# Reading the interface of a minibinder against a GNAT acetyltransferase

The surface this binder covers is made mostly of strands and loops, where exposed nonpolar side chains lie among aspartates and lysines. It belongs to a GNAT family N-acetyltransferase from Thalassomonas, and the sequence shown may be one domain of that protein.

Target sequence: MTTFDEIKINPLTPKQWPEFMRIRLYPDQQRFVPTPEKIRGQFIFERTDKKAPFEIFVIELDNQVAGFFTLVKDVDDYLWFGGFQIDIAFQNAGIGRAVFERLFAFVAKSPEYAGISLNVQYSNKTVIRFYQRMGLSQVAMMKPADEALWLMKISRENILQMVKKSA

The starting design is a 66-residue minibinder with three helices: MEKLSPAQRLLRYRAYRAGDPEYYKKLIRIIRAALKEARREGNKMLIEYLKRMLKKAIEKYKSSIQ

The predicted pose of the binder on its target:
Amino acid sequence: MTTFDEIKINPLTPKQWPEFMRIRLYPDQQRFVPTPEKIRGQFIFERTDKKAPFEIFVIELDNQVAGFFTLVKDVDDYLWFGGFQIDIAFQNAGIGRAVFERLFAFVAKSPEYAGISLNVQYSNKTVIRFYQRMGLSQVAMMKPADEALWLMKISRENILQMVKKSA
Amino acid sequence: MEKLSPAQRLLRYRAYRAGDPEYYKKLIRIIRAALKEARREGNKMLIEYLKRMLKKAIEKYKSSIQ
């Protein structure tokens, strides 16, 4: 099982675009998340057209790109976590938990962030349960035109409690 | 061109631009439209979420013009 210290999380570098673009999911997973191509398009759009602090973070294990996620600060000072994907070859190795432990440690040391927010499709029960185990709560449901989404959050106060327990 | 619901516009307009009064003004309008829709639908949890978001956006707007 992958632990806190085994993964490296850094902003995507130009040399990593080829590995980023080759990240694979099972077909029934891909329908819940945008493709790497769509995320790259959003990154370029947000950086060149809207000047927003949108960042892609690469998750490395054994010097390989194992996955990625995106972060952007929201108006309520929560970090919006998105696009989270782990390549097929690295799934079921505890990376998801390790990523959230790293995010919690980061937020705990960074008082300008009020917590972590995300959305997840209503039908993605396995991922909803995973987020609940990490301490996130469903706070609202939105119904965009083609599917319902849960908004899930964990406050800084709760993150600090969880980090304290792990110390 | 696909017509976007207020909720969809809010999700797309999440790219935060700290200190920009025009960003906050547009965000406030989007949140108010989403709040009106949520109230019409009786979506109590979303109403509470959007009220908190609106309060934060207004606070940030006021700070950005001082």

All structures and outcomes here are computed rather than measured, with each swap's effect inferred from a predicted interface. Every swap is in the binder, and every mutant is built on and compared with the incumbent, the best design so far.

## 1. E2Q and M53G

Does predicted binding go up, go down or stay flat with E2Q and M53G?

Result: Down, sharply, so the starting design stays. The binder's Glu2, in a loop, has no stable contact with the target, while its Met53, in helix 3, rests against the target's Val75 and Asp76. The mutant cannot be placed reliably on the target. Glycine removes that packing and tends to loosen helices, making M53G the likelier cause, though the swaps are not separated.

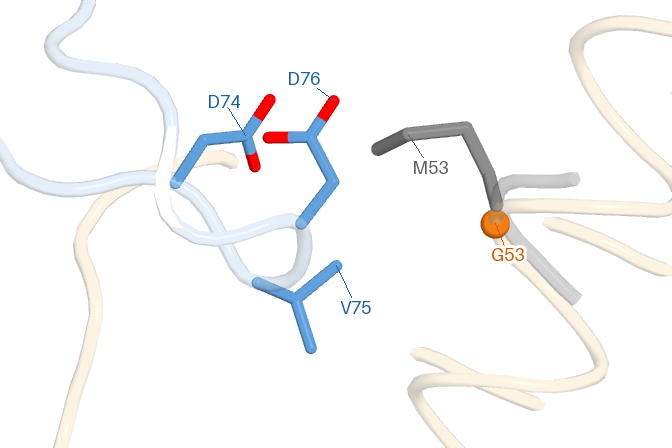
M53G beside the target's Asp74, Val75 and Asp76, with the old side chain gray, the new one orange and target residues blue, as in all the close-ups. Only one of the repeated predictions is pictured each time, with dashes for its possible hydrogen bonds; only those that persist from model to model count as bonds in the text.

## 2. A15E and Y49F

Is the pairing of A15E and Y49F a predicted upgrade?

Result: No, a downgrade, and it is dropped. In helix 1, Ala15 only grazes the target, whereas Glu15 brings a negative charge near the target's Glu46. In helix 3, Phe49 keeps the tyrosine's contact with the target's Leu151 but not with Ala140. The binder also loses Arg14's salt bridge to the target's Asp74 and Arg17's hydrogen bond to the target's Lys50 backbone. Repulsion and thinner packing could both contribute.

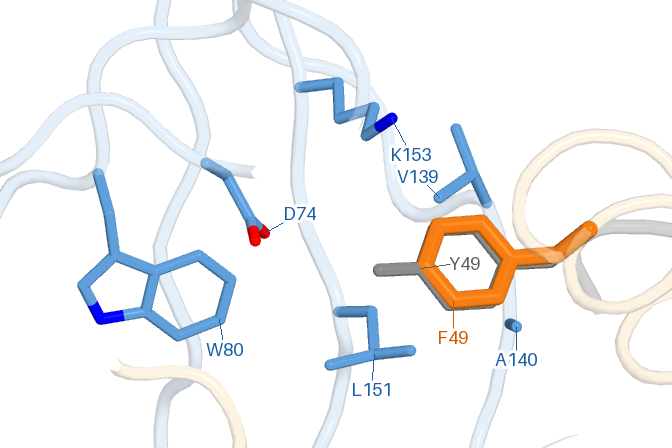
Y49F with target residues including Trp80, Ala140 and Leu151.

## 3. A7Y and M53Q

Are A7Y and M53Q together predicted to be beneficial, detrimental or neutral?

Result: Beneficial, and both enter the incumbent. Ala7 in helix 1 scarcely reaches the target's Met142, but Tyr7 lies against both Met142 and Pro144, nonpolar surfaces that suit a broad ring. Gln53 keeps methionine's contact with the target's Asp76 and gives up Val75. The added ring is a plausible source of the gain, although this mutant cannot divide the credit.

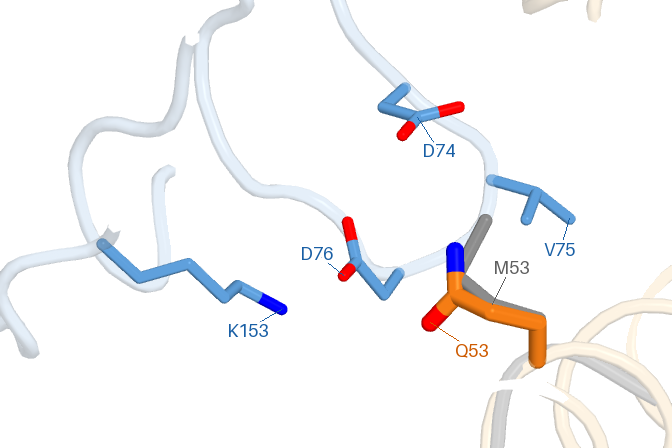
M53Q near the target's Asp74, Val75, Asp76 and Lys153.

## 4. Y16F and L46K

Is a mutant with Y16F and L46K likely to gain or lose affinity?

Result: It is predicted to lose a great deal, and neither swap is kept. The binder's Tyr16, in a loop, only brushes the target's Ala52 and Pro53. Its Leu46, in helix 3, sits on the target's Ala140 and Met142. No dependable bound arrangement emerges for the mutant. Placing a charged lysine on that nonpolar patch is probably costlier than removing a hydroxyl at the edge.

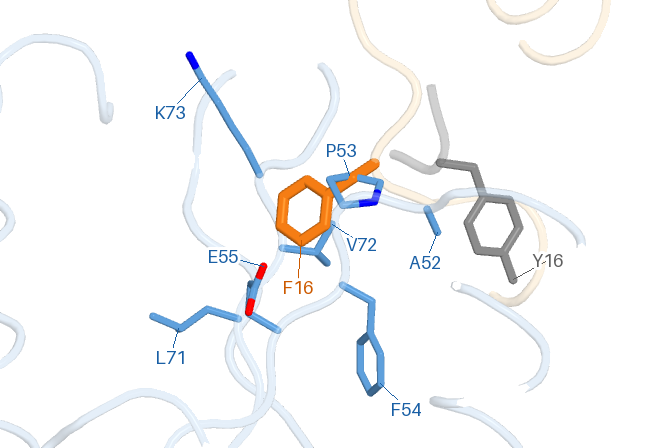
Y16F, with the mutant laid onto the earlier design's pose, near target residues including Ala52, Pro53 and Lys73.

## 5. K56D

In the prediction, is complex formation favoured or disfavoured by K56D?

Result: Neither, so the incumbent stands. Lys56 in helix 3 lies against the target's Asp76, and Asp56 touches both Val75 and Asp76. The binder's Gln53 loses its Asp76 contact, while its Lys60 trades packing against Val75 for a hydrogen bond to that residue's backbone. A charge reversal beside an aspartate might seem costly, but Lys56 makes no salt bridge there, which may explain the tolerance.

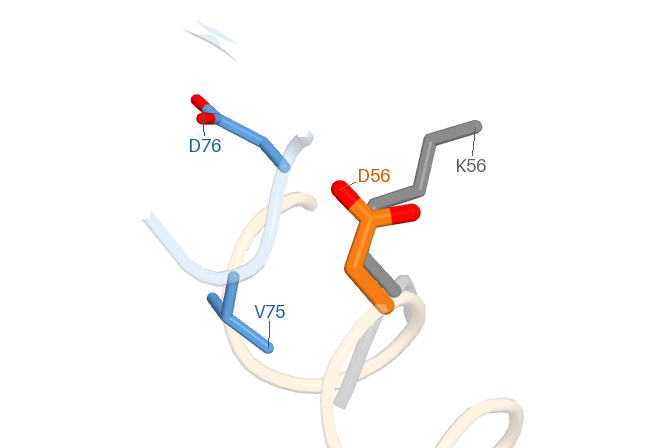
K56D next to the target's Val75 and Asp76.

## 6. R29E

Up, down or flat: how does R29E affect modelled binding?

Result: Flat, and the swap is not adopted. Position 29 in helix 2 makes no lasting contact with the target as either arginine or glutamate, so its charge presumably matters little to the interface.

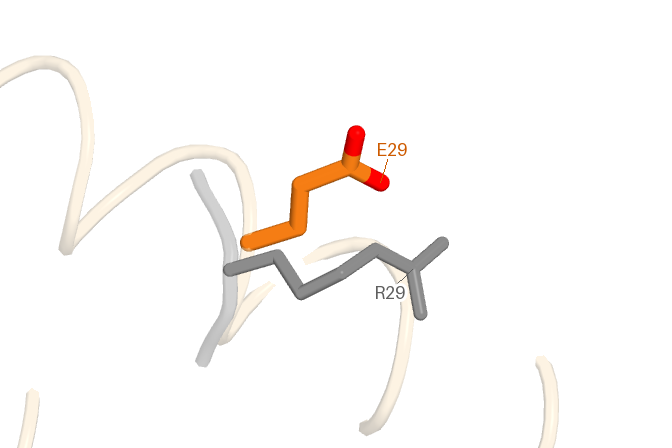
R29E, with no target residue close enough to be drawn.

## 7. M45Q

Is M45Q expected to be an upgrade?

Result: No, more of a sidegrade, and Met45 remains. This helix 3 methionine covers the target's Val139 and Ala140, while glutamine reaches only Ala140. A polar side chain of similar length seems to suffice, suggesting that the Val139 contact contributes little.

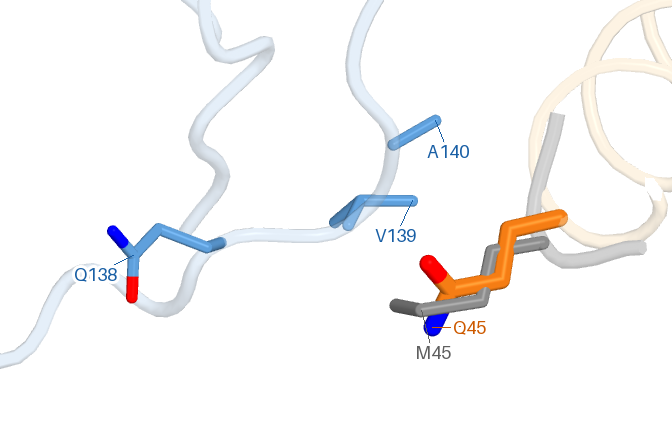
M45Q alongside the target's Gln138, Val139 and Ala140.

## 8. A15F and A18Q

Choose one label for the predicted effect of A15F with A18Q: beneficial, detrimental or neutral.

Result: Beneficial, and this mutant becomes the incumbent. Ala15 only skims the target's Pro53, Val72 and Lys73, whereas Phe15 settles against the target's Phe54, ring to ring. In the binder's neighbouring loop, Ala18 has no consistent contact, but Gln18 hydrogen-bonds to the backbone of the target's Lys73. Both larger side chains find a partner, so either or both may account for the gain.

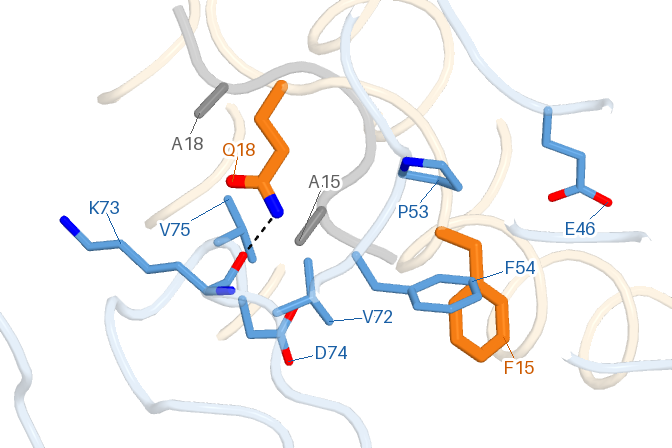
A15F and A18Q, with the old binder laid onto the new pose, among target residues including Phe54, Val72 and Lys73.

## 9. Y16F

Assess whether Y16F alone is likely to gain or lose affinity.

Result: Likely neither; predicted affinity holds, and Tyr16 stays. The tyrosine now makes only glancing contact with the target's Glu46 and Pro53, and phenylalanine makes none that persists. The hydroxyl appears dispensable. This points further toward L46K as the problem in mutant 4, although the incumbent has changed since then.

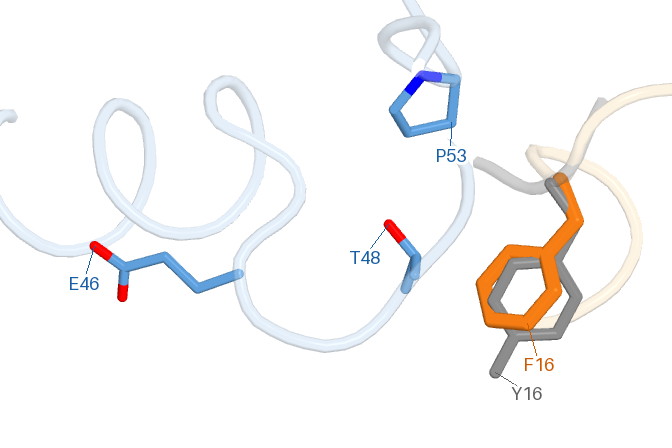
Y16F near the target's Glu46, Thr48 and Pro53.

## 10. S5E and K60I

Is the modelled complex favoured or disfavoured by S5E and K60I?

Result: Strongly disfavoured, and both are discarded. Ser5, in the binder's opening loop, hydrogen-bonds to the backbone of the target's Pro144, which Glu5 hardly reaches. Lys60 in helix 3 forms a salt bridge with the target's Asp77 and a hydrogen bond to the Val75 backbone, while Ile60 merely leans on Val75. The binder's Gln18 also loses its hydrogen bond.

New contacts, from the binder's Tyr13 to the target's Lys50 and from its Tyr16 to the target's Lys73, do not compensate. The lost polar bonds probably matter, but the two swaps cannot be weighed separately.

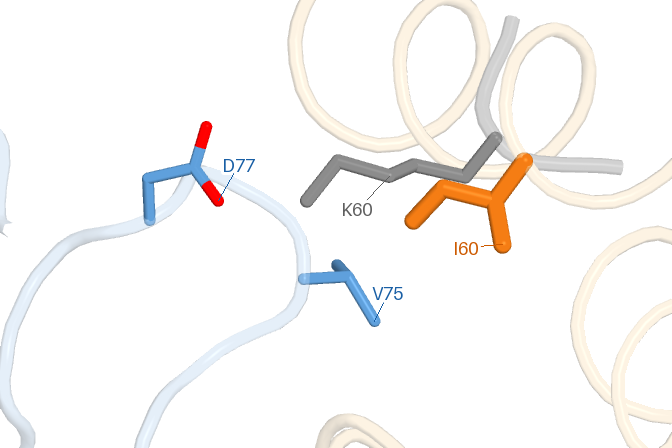
K60I beside the target's Val75 and Asp77.

## 11. Y7L

Does Y7L send predicted binding up, send it down or leave it flat?

Result: Down, by a wide margin, so Tyr7 is retained. Leucine touches the same target residues, Met142 and Pro144. However, the binder's Ser5 loses its hydrogen bond to Pro144, while its Tyr16 picks up the target's Lys51. These changes hardly explain so large a drop. Perhaps the flat ring covers the patch more fully and holds the start of helix 1 in place.

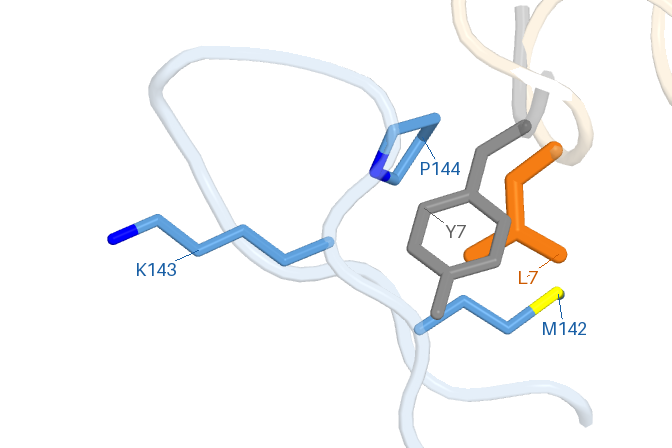
Y7L against the target's Met142, Lys143 and Pro144.

## 12. K60W

Is K60W an upgrade in the prediction?

Result: No, a large downgrade, and the incumbent is unchanged. The binder's Lys60 bonds to the target's Asp77 and Val75 backbone, but with tryptophan there the binder finds no trustworthy position on the target. A bulky, uncharged ring cannot form the salt bridge and may also crowd the site. This single swap suggests that K60I contributes to the loss in mutant 10.

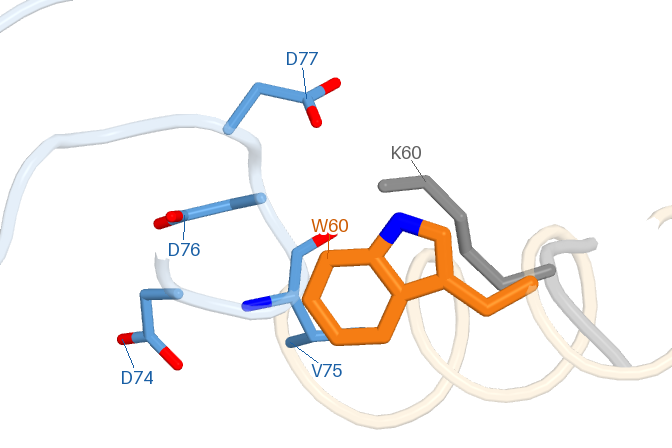
K60W, with the mutant laid onto the earlier design's pose, near the target's Asp74, Val75, Asp76 and Asp77.

## 13. F15Y

Which label fits the computed effect of F15Y: beneficial, detrimental or neutral?

Result: Beneficial, and Tyr15 joins the incumbent. It keeps phenylalanine's contact with the target's Phe54, adds packing against Val72 and hydrogen-bonds to Trp80. The binder's Arg14 also gains contact with Val72. This site seems to reward a neutral ring with a polar tip, since the hydroxyl can accept a hydrogen bond from tryptophan's ring NH.

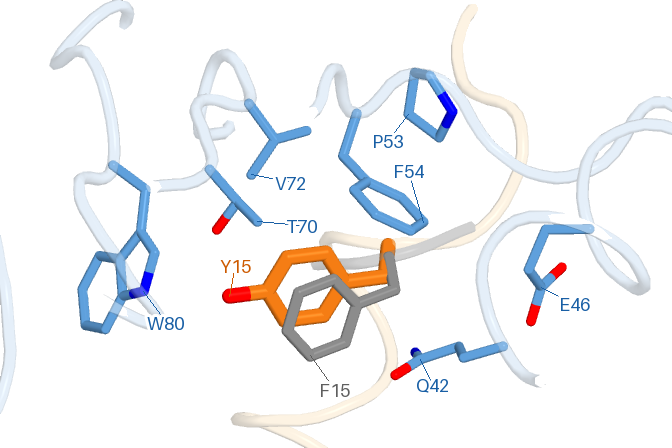
F15Y among target residues including Phe54, Val72 and Trp80.

## 14. Y24F

Is the Y24F mutant likely to gain or lose affinity?

Result: Likely neither; affinity is expected to hold, and Tyr24 stays. Either ring at this helix 2 position only grazes the target's Val75, so the hydroxyl probably does little. Elsewhere, the binder's Leu10, Leu11 and Tyr13 gain contacts with the target's Met142, Leu149 and Asp74 respectively, while its Tyr15 loses Val72. The rearrangement brings no clear net benefit.

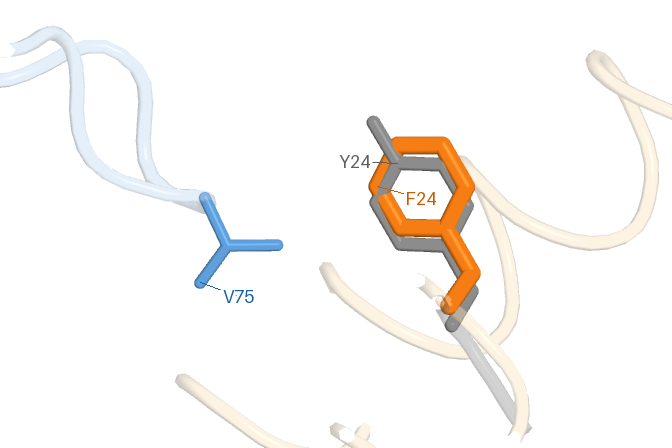
Y24F near the target's Val75.

## 15. K56D and K60H

Do K56D and K60H together favour or disfavour predicted complex formation?

Result: They disfavour it heavily and are not kept. Asp56 touches the target's Val75 and Asp76 just as Lys56 does. His60 keeps the packing against Val75 and hydrogen-bonds to its backbone, but lacks the salt bridge to the target's Asp77. A new hydrogen bond from the binder's Gln53 to the target's Asp74 does not make up for this.

Since K56D alone is neutral on an earlier incumbent, the shorter, mostly uncharged histidine is the main suspect. Losing both lysines beside these aspartates may compound the cost.

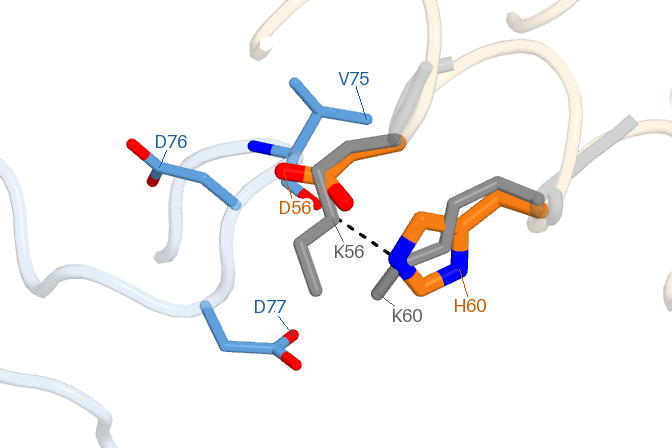
K56D and K60H facing the target's Val75, Asp76 and Asp77.

## 16. L46M

Answer with up, down or flat: how does L46M affect predicted binding?

Result: Down, so Leu46 remains. Both side chains lie against the target's Met142. The mutant even gains hydrogen bonds, between the backbones of the binder's Tyr15 and the target's Ala52, and from the binder's Lys60 to the target's Val75 backbone. The contacts do not explain the decline, though branched leucine may fit more snugly than flexible methionine.

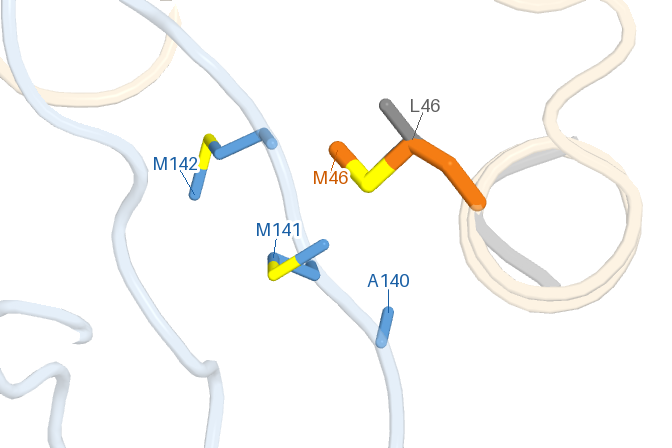
L46M by the target's Ala140, Met141 and Met142.

## What this target wants from a binder

The best design overall is mutant 13, which carries A7Y, A15Y, A18Q and M53Q. Its modelled interface is confident, and it is predicted to bind far better than the starting design.

Final sequence: MEKLSPYQRLLRYRYYRQGDPEYYKKLIRIIRAALKEARREGNKMLIEYLKRQLKKAIEKYKSSIQ

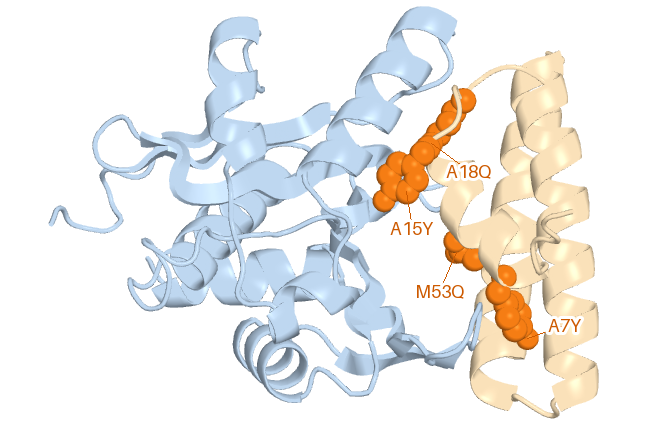
The whole final complex, with the target pale blue, the binder pale orange and the side chains that differ from the start as orange spheres.

The predictions favour tyrosine at two places in the binder's helix 1. Tyr7 covers the target's Met142 and Pro144, where leucine is a poor substitute. Tyr15 packs against the target's Phe54 and Val72 and bonds to Trp80, outdoing phenylalanine. In helix 3, they favour Leu46 on the target's Met142 and a long, positive side chain at position 60, where lysine reaches the target's Asp77.

Supporting contacts include hydrogen bonds from the binder's Ser5, Gln18 and Asn43 to the target's backbone, Arg14's salt bridge to the target's Asp74, and Tyr49's packing against the target's Leu151. None of these positions is tested alone. Binder positions 16, 24, 29, 45 and 56 each tolerate the one substitution tried, without a gain.

The predictions argue against replacing the binder's Tyr7, Leu46 or Lys60, even when the substitute touches the same target residues. With less certainty, because the swaps come in pairs, they also discourage glycine at binder position 53 and a negative charge at position 15, close to the target's Glu46.